# Mutating an antibody Fv against a RICESLEEPER protein

The target is the zinc finger BED domain-containing protein RICESLEEPER, from Mesangiospermae.

Target sequence: MYQDYKLKLKSDLATHRVCLTTDTWASCQNINYMVITAHFVDDDWNLHRRVLNFCVIANHKGNSIGKLLEHCLLEWGVEKLITITADNATTNTVAIDYLKNKMKHWTMAKMVL

Starting heavy chain (HC) and light chain (LC), each numbered sequentially: VH: QVQLQQSGPGLVKPSGTLSLTCAVSGASIGSPALWSWVRQSPGRGLEWIGGIIVNRGTEYSPSLKSRVTMSVDQPKNQFSLHLTSVTAADTAVYYCAREEGSLSYWGQGTLVTVSS VL: DIQLTQSPSSLSVSVGDRVTITCRASQAIYYLLAWYQQKPGKAPKLLLYAADNLQSGVPSRFSGSGSGTDFTLTISSLQPEDFATYYCQHQSFSQFFGGGTKVEIK

Predicted complex (target, then binder):
């Protein structure tokens, strides 16, 4: 019996309140990259932590983090984003402002930097 | 600098379990990276098998998910691949790799043949 | 899941030729595409990441372009050491590869 875990995860992300965390790293060769992790509580009160993306950041293009976050949210169908927590305050401000502008129609109760 | 050294048997009987280990030197396996297994056969090209980010998550290729597990041994600075119920279609060269933004570090490759 | 379609599957070329290889993604992947070179009996070698960023130590005759769904690897003047198979790869947690393009001597 095969189960499509990606479809189940997409359904969970669409129907529950989601918090995102991002961690950014630099490689030994100074390549910036990040991991995007979703956190949500299911109907049985189980906390889930699921990696949604692991990707390179192209710093020479403005606001790459904001665009990557938008791409991730759209790919996974996150509809009830509560917070985004990141480890770079200046980058977070630019990325959050980008997301607020692009997602005016989303149900976003709070975005926390 | 970072080096990946593979080990494990190159011959596996049908219906058996393929088991490979990748020993890492020059970096901690707990460092921020994606640790992957990739295979290559003449009829299939390069095929991603799965990856681990230590203490964050594991993902497997949908086509192999029912038969594959990966594990990490942090004290030994190693990660491993286990593929069960093998057939001739699993005959391939297997590579471990490290990604930190790109797949820049590869093991030497291990030819695994599934044969009686 | 993302599918990557490379074309051509093979080509016969001469030293000095300009070589163009394409990779098409089944859905938009932003700039998240890498290119690899592989010679027989060797592990793949990273050439480009994030569509157009040249890996350290890779000759400048290699270049990349594209975003979204259509990506191109170009070798401006093919050298004898460039006869190899080239793969594109979606740079994500799930690392899907294209089918490869074999570049052969004419």

All structures and binding outcomes here are computed predictions, and none has been measured.

## LC Y to M at position 30

Changing Y to M at LC position 30, in CDR-L1, gives a predicted gain. The tyrosine lies against target helix residues K67 and L68. Methionine keeps those contacts and also reaches H71, so a flexible, nonpolar chain may follow this helical surface better than a rigid ring. The variant becomes the parent sequence.

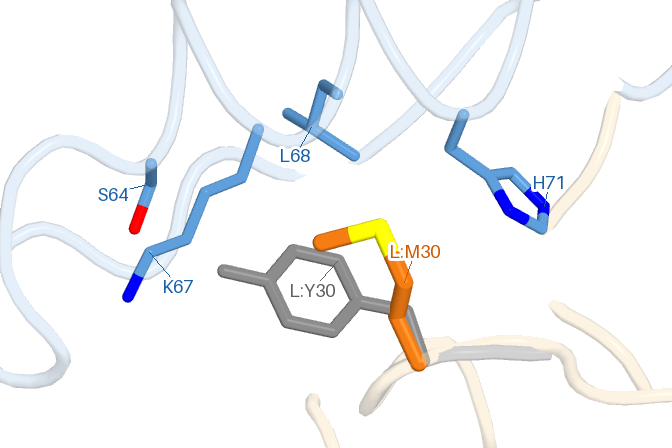
LC Y to M at position 30, with the old side chain gray, the new one orange, and target S64, K67, L68 and H71 blue. Each close-up shows one of several predicted models, with close polar atoms joined by dashes; a bond that most other predictions lack is treated as absent in the text.

## LC F to R at position 93

With F to R at LC position 93, predicted affinity decreases sharply. This CDR-L3 phenylalanine rests on target V51. Arginine instead contacts target L52 and W76 and hydrogen bonds to the L52 backbone. LC Y31 also loses its packing with target V56, and LC L32 with C55. The new contacts apparently cannot repay the lost hydrophobic ones, and F93 stays.

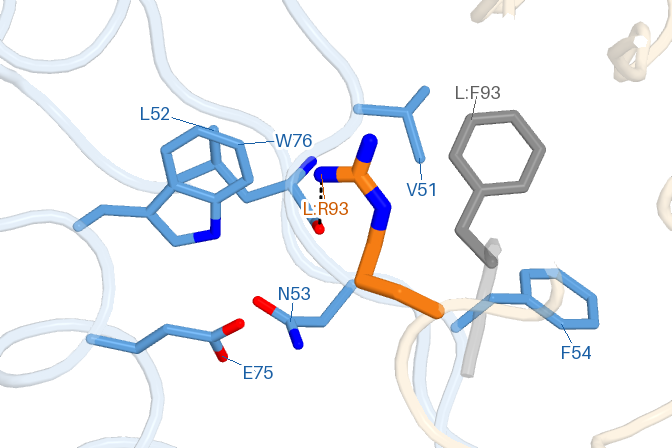
LC F to R at position 93, with target V51, L52, N53, F54, E75 and W76.

## LC Y to L at position 31

Replacing Y with L at LC position 31, in CDR-L1, brings a large predicted loss. The tyrosine hydrogen bonds to the backbone of target V56 and A58 and nestles against those residues, K61 and L68. The variant cannot be placed reliably on the target, plausibly because leucine lacks both the ring and the hydroxyl.

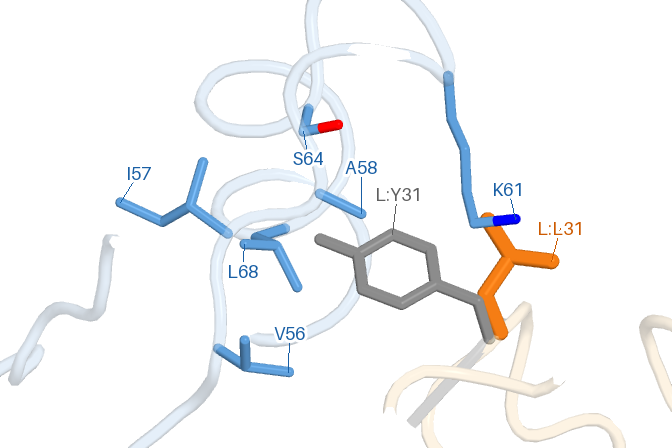
LC Y to L at position 31, overlaid on the parent's pose, with target V56, A58, K61 and L68.

## LC A to P at position 50

A to P at LC position 50, in CDR-L2, is computed to be strongly unfavorable. Alanine only grazes target V56, A58 and K61, and the proline variant has no dependable binding geometry. Such light contacts do not explain the loss. Proline restricts the backbone and may distort the loop beside LC Y31.

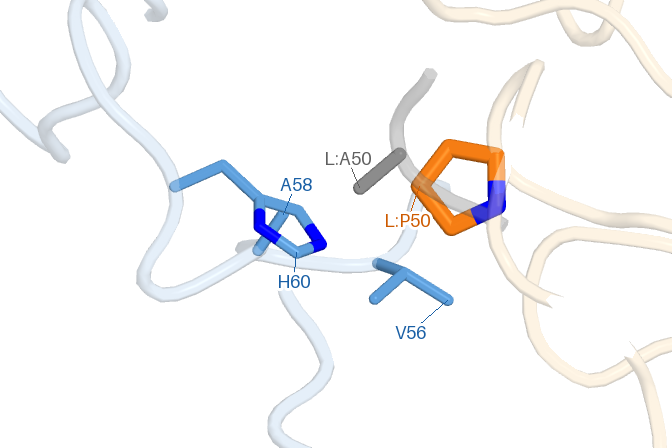
LC A to P at position 50, with target V56, A58 and H60.

## LC Y to F at position 31

Predicted affinity decreases steeply with Y to F at LC position 31. Phenylalanine retains the ring but lacks the hydroxyl, the likely source of the hydrogen bonds to the backbone of target V56 and A58. The modelled placement becomes uncertain, suggesting that the ring alone is a poorer anchor.

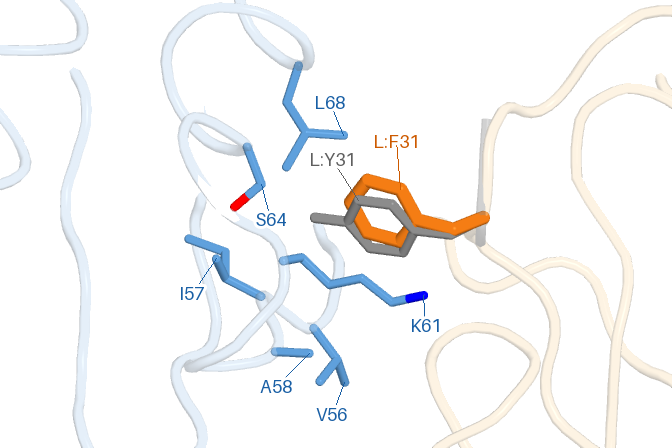
LC Y to F at position 31, with target V56, A58, K61 and L68.

## HC L to E at position 34

Mutating L to E at HC position 34, in CDR-H1, causes a large predicted loss. Leucine meets target F54, as do HC I53 and E99. With glutamate, no trustworthy complex emerges. Putting a carboxylate against this nonpolar ring probably costs hydration without supplying a charged partner.

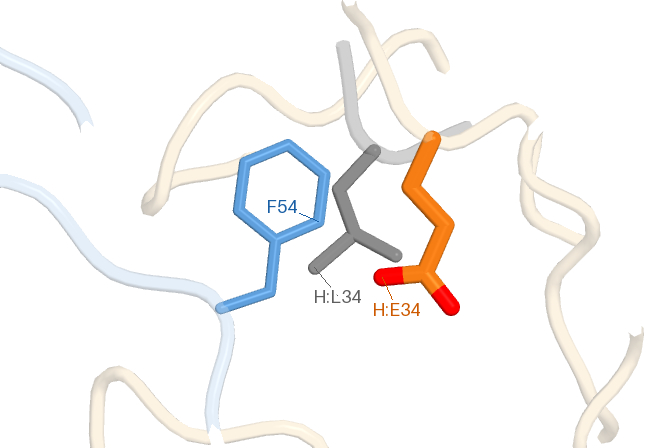
HC L to E at position 34, with target F54.

## HC R to Y at position 56

R to Y at HC position 56, in CDR-H2, is computed to be favorable. Arginine forms a salt bridge with target D23 and leans on W25. Tyrosine hydrogen bonds to D23 and lies against D23, W25 and V35. Broader coverage of these strand residues, with a polar link retained, appears to outweigh the lost charge pair. This mutation joins LC M30 in the parent sequence.

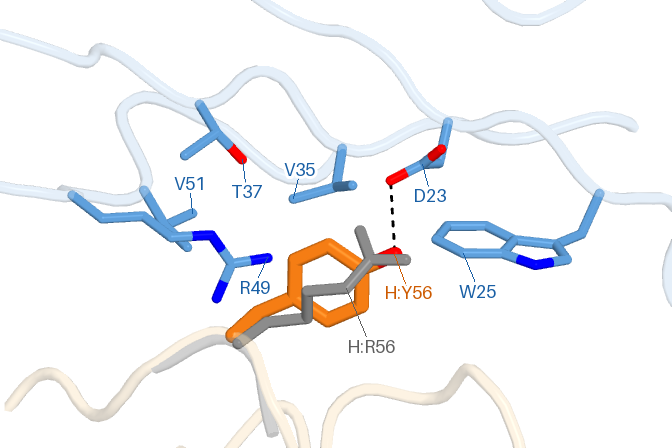
HC R to Y at position 56, with target D23, W25 and V35.

## LC Y to Q at position 31

A large predicted loss follows Y to Q at LC position 31. In the current parent, the tyrosine contacts target S64 in addition to its earlier partners. Glutamine can form hydrogen bonds, yet the variant finds no well-defined position on the target. Polarity without a broad aromatic face seems insufficient.

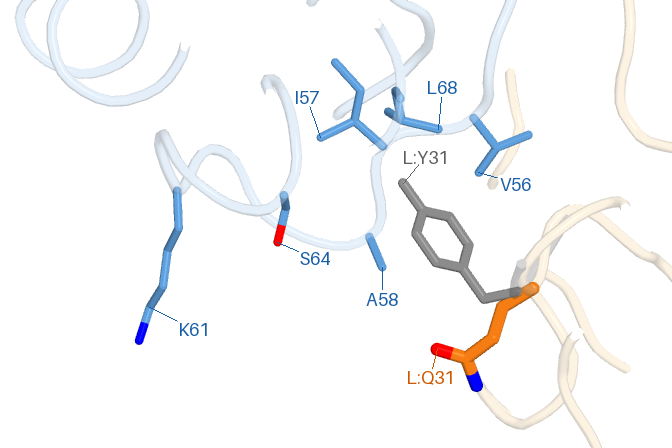
LC Y to Q at position 31, with target V56, A58, K61, S64 and L68.

## LC Y to F at position 49

Y to F at LC framework position 49 leaves predicted affinity about unchanged. Either ring sits against target I31, so the hydroxyl seems to contribute little here. The same chemical change can matter very differently depending on whether the hydroxyl has a partner. The parent keeps Y49.

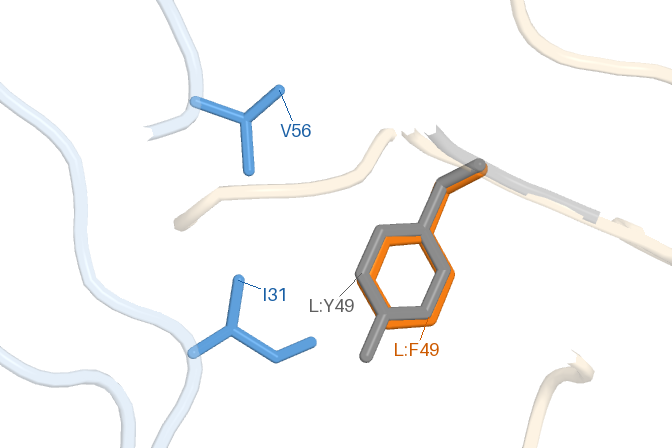
LC Y to F at position 49, with target I31 and V56.

## LC Y to R at position 31

Exchanging Y for R at LC position 31 is computed to be highly unfavorable. No reliable arrangement replaces the tyrosine's backbone hydrogen bonds and packing. Arginine can donate hydrogen bonds, but its shape differs, and its charge may be unwelcome near target K61 and L68.

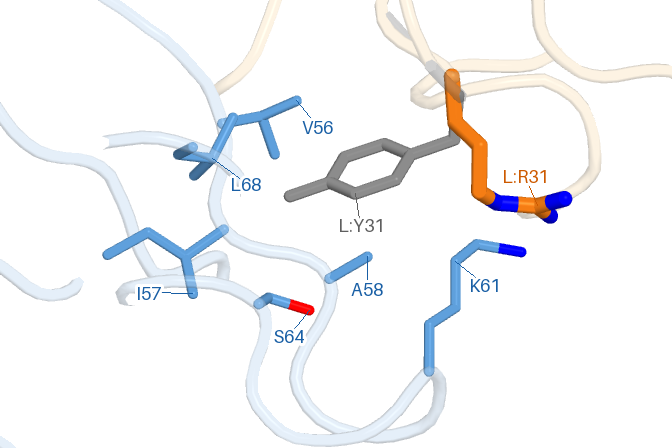
LC Y to R at position 31, overlaid on the parent's pose, with target V56, A58, K61 and L68.

## HC L to R at position 34

Predicted affinity decreases with L to R at HC position 34. Arginine still contacts target F54, but the light chain's contacts shift: LC Y31 loses packing with target V56, LC Y49 picks it up, and LC F93 reaches target W76. Taken with the glutamate result, this suggests that the site prefers a nonpolar side chain to either charge.

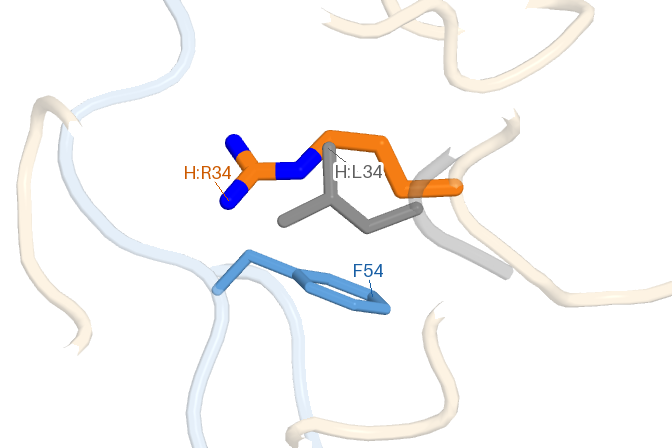
HC L to R at position 34, with target F54.

## HC Y to H at position 56

The mutation Y to H at HC position 56 yields a predicted loss. Histidine preserves the hydrogen bond to target D23 and the contacts with W25 and V35, but no longer packs against D23. LC F93 gains contact with target F54. The smaller, more polar ring probably covers the site less well, and Y56 remains.

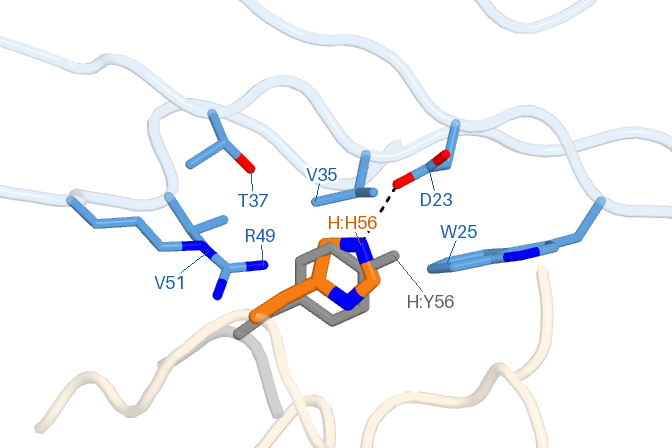
HC Y to H at position 56, with target D23, W25 and V35.

## HC G to L at position 57

Introducing L for G at HC position 57, in CDR-H2, produces a large predicted loss. Glycine just brushes target V51, and the leucine variant cannot be positioned with confidence. The contacts leave the cause open: there may be no room for a side chain, or the loop may need glycine's backbone freedom.

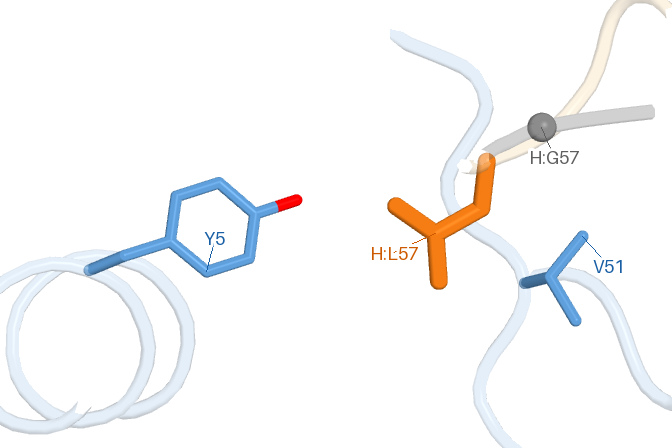
HC G to L at position 57, with target Y5 and V51.

## LC Y to V at position 31

For Y to V at LC position 31, predicted affinity decreases greatly, and the binding geometry is unresolved. Short, branched valine is unlikely to span the space from target V56 to L68, and its side chain cannot hydrogen bond to the target backbone.

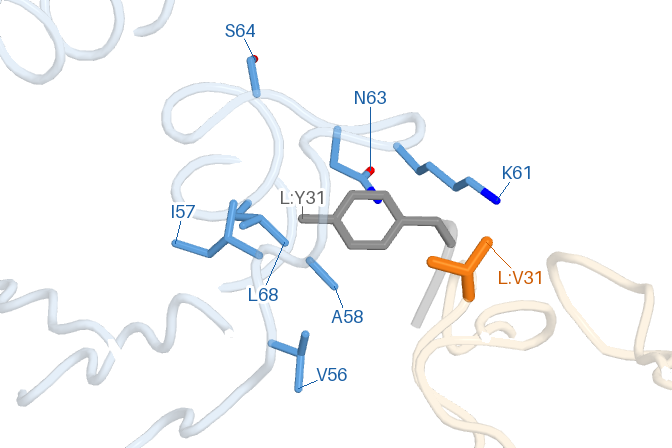
LC Y to V at position 31, with target V56, A58, K61, S64 and L68.

## LC Y to F at position 31, with HC Y56 present

In the parent carrying HC Y56, Y to F at LC position 31 is computed to be unfavorable, though less severely than before. The ring keeps its packing with target V56, A58, K61, S64 and L68, while the hydrogen bonds to V56 and A58 disappear. This points to the hydroxyl as an important part of the anchor.

Elsewhere, LC S92 loses its hydrogen bond to target N53. HC S104 gains one to target Q29, LC F93 gains a backbone hydrogen bond with F54, and LC Q91 meets V56. These additions do not make up the difference.

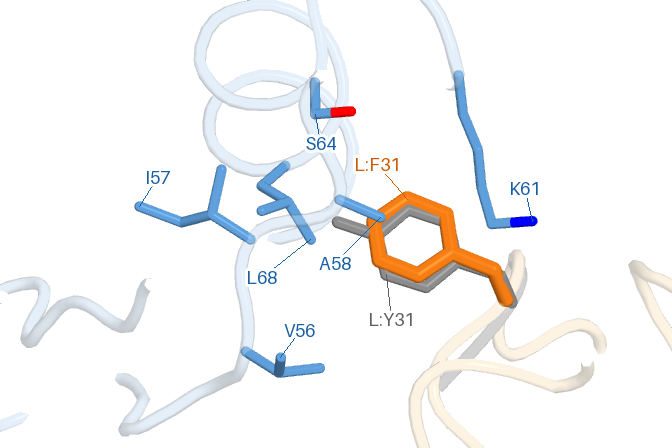
LC Y to F at position 31, with target V56, A58, K61, S64 and L68.

## HC E to Q at position 59

E to Q at HC position 59, in CDR-H2, is computed to be roughly neutral. Glutamate has no persistent target contact, and glutamine only skims target V51. The charge seems to matter little at this peripheral position, and the parent keeps E59.

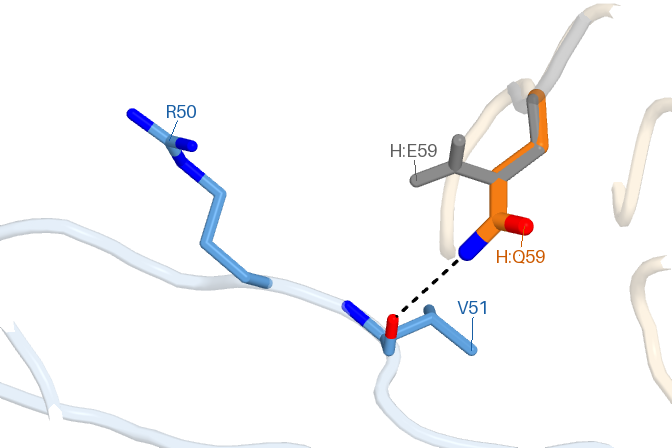
HC E to Q at position 59, with target R50 and V51.

## LC Y to K at position 31

Substituting K for Y at LC position 31 leads to a large predicted loss, with no convincing placement on the target. Lysine gives up the ring and hydroxyl that engage target V56 and A58. Like arginine, it would also bring a positive charge near target K61.

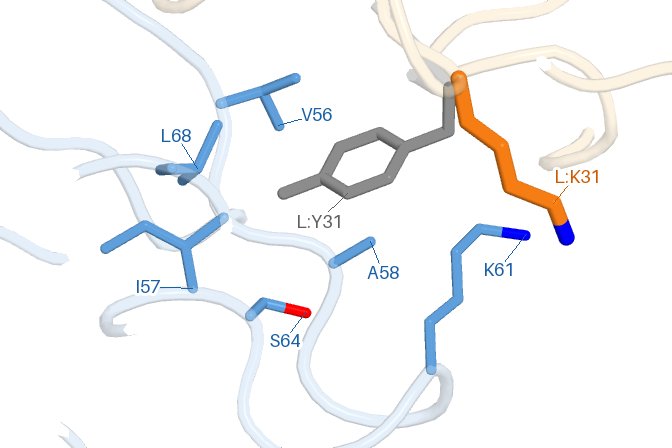
LC Y to K at position 31, overlaid on the parent's pose, with target V56, A58, K61 and L68.

## LC D to L at position 52

Predicted affinity holds about steady with D to L at LC position 52, in CDR-L2. The salt bridge to target K61 gives way to a faint contact with H60. LC F93 gains packing with target N53, while LC S92 loses its hydrogen bond there. The salt bridge may be worth little, perhaps because water competes for it. The mutation is not carried forward.

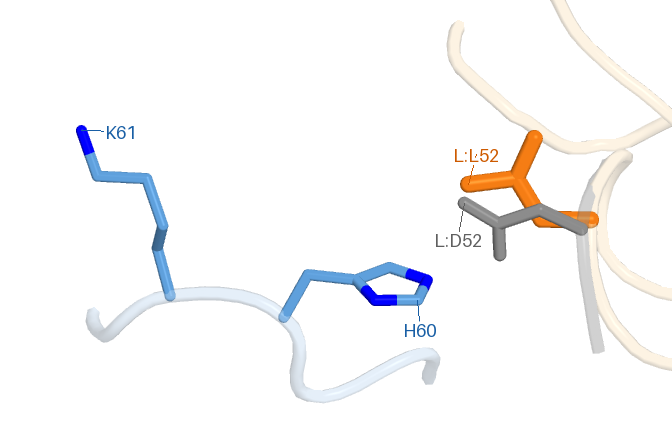
LC D to L at position 52, with target H60 and K61.

## The resulting design

The best design carries LC Y to M at position 30 and HC R to Y at position 56. Together they give a large predicted gain over the start, and the modelled interface is moderately confident.

Final sequence: VH: QVQLQQSGPGLVKPSGTLSLTCAVSGASIGSPALWSWVRQSPGRGLEWIGGIIVNYGTEYSPSLKSRVTMSVDQPKNQFSLHLTSVTAADTAVYYCAREEGSLSYWGQGTLVTVSS VL: DIQLTQSPSSLSVSVGDRVTITCRASQAIMYLLAWYQQKPGKAPKLLLYAADNLQSGVPSRFSGSGSGTDFTLTISSLQPEDFATYYCQHQSFSQFFGGGTKVEIK

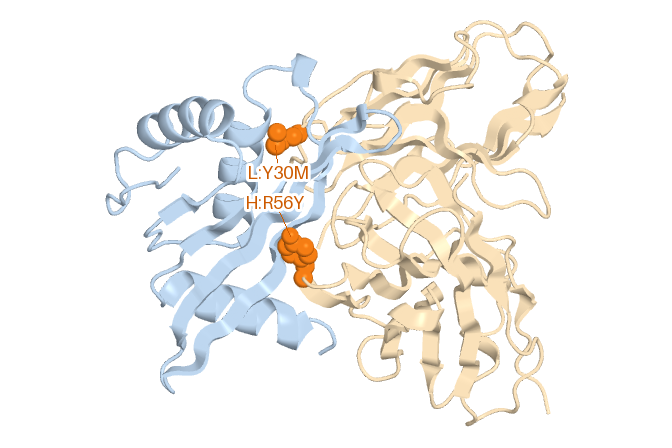
The whole final complex, with the target pale blue, the binder pale orange, and side chains that differ from the start as orange spheres.

## What this target wants from a binder

The predictions favor tyrosine at LC 31, where a ring packs between target V56 and the helix and a hydroxyl appears to engage the backbone of V56 and A58. Every replacement tried lowers predicted affinity. Beside it, flexible methionine at LC 30 suits target K67, L68 and H71.

On the target's strands, the predictions favor a large aromatic hydrogen-bond donor at HC 56 for D23, W25 and V35, with tyrosine preferred to arginine or histidine. They also favor nonpolar side chains facing F54 and V51, supplied by HC L34 and LC F93.

The changes to avoid, by these predictions, are charges at HC 34, arginine at LC 93, proline at LC 50 and leucine in place of HC G57. The hydroxyl of LC Y49 and the charges of HC E59 and LC D52 each appear dispensable.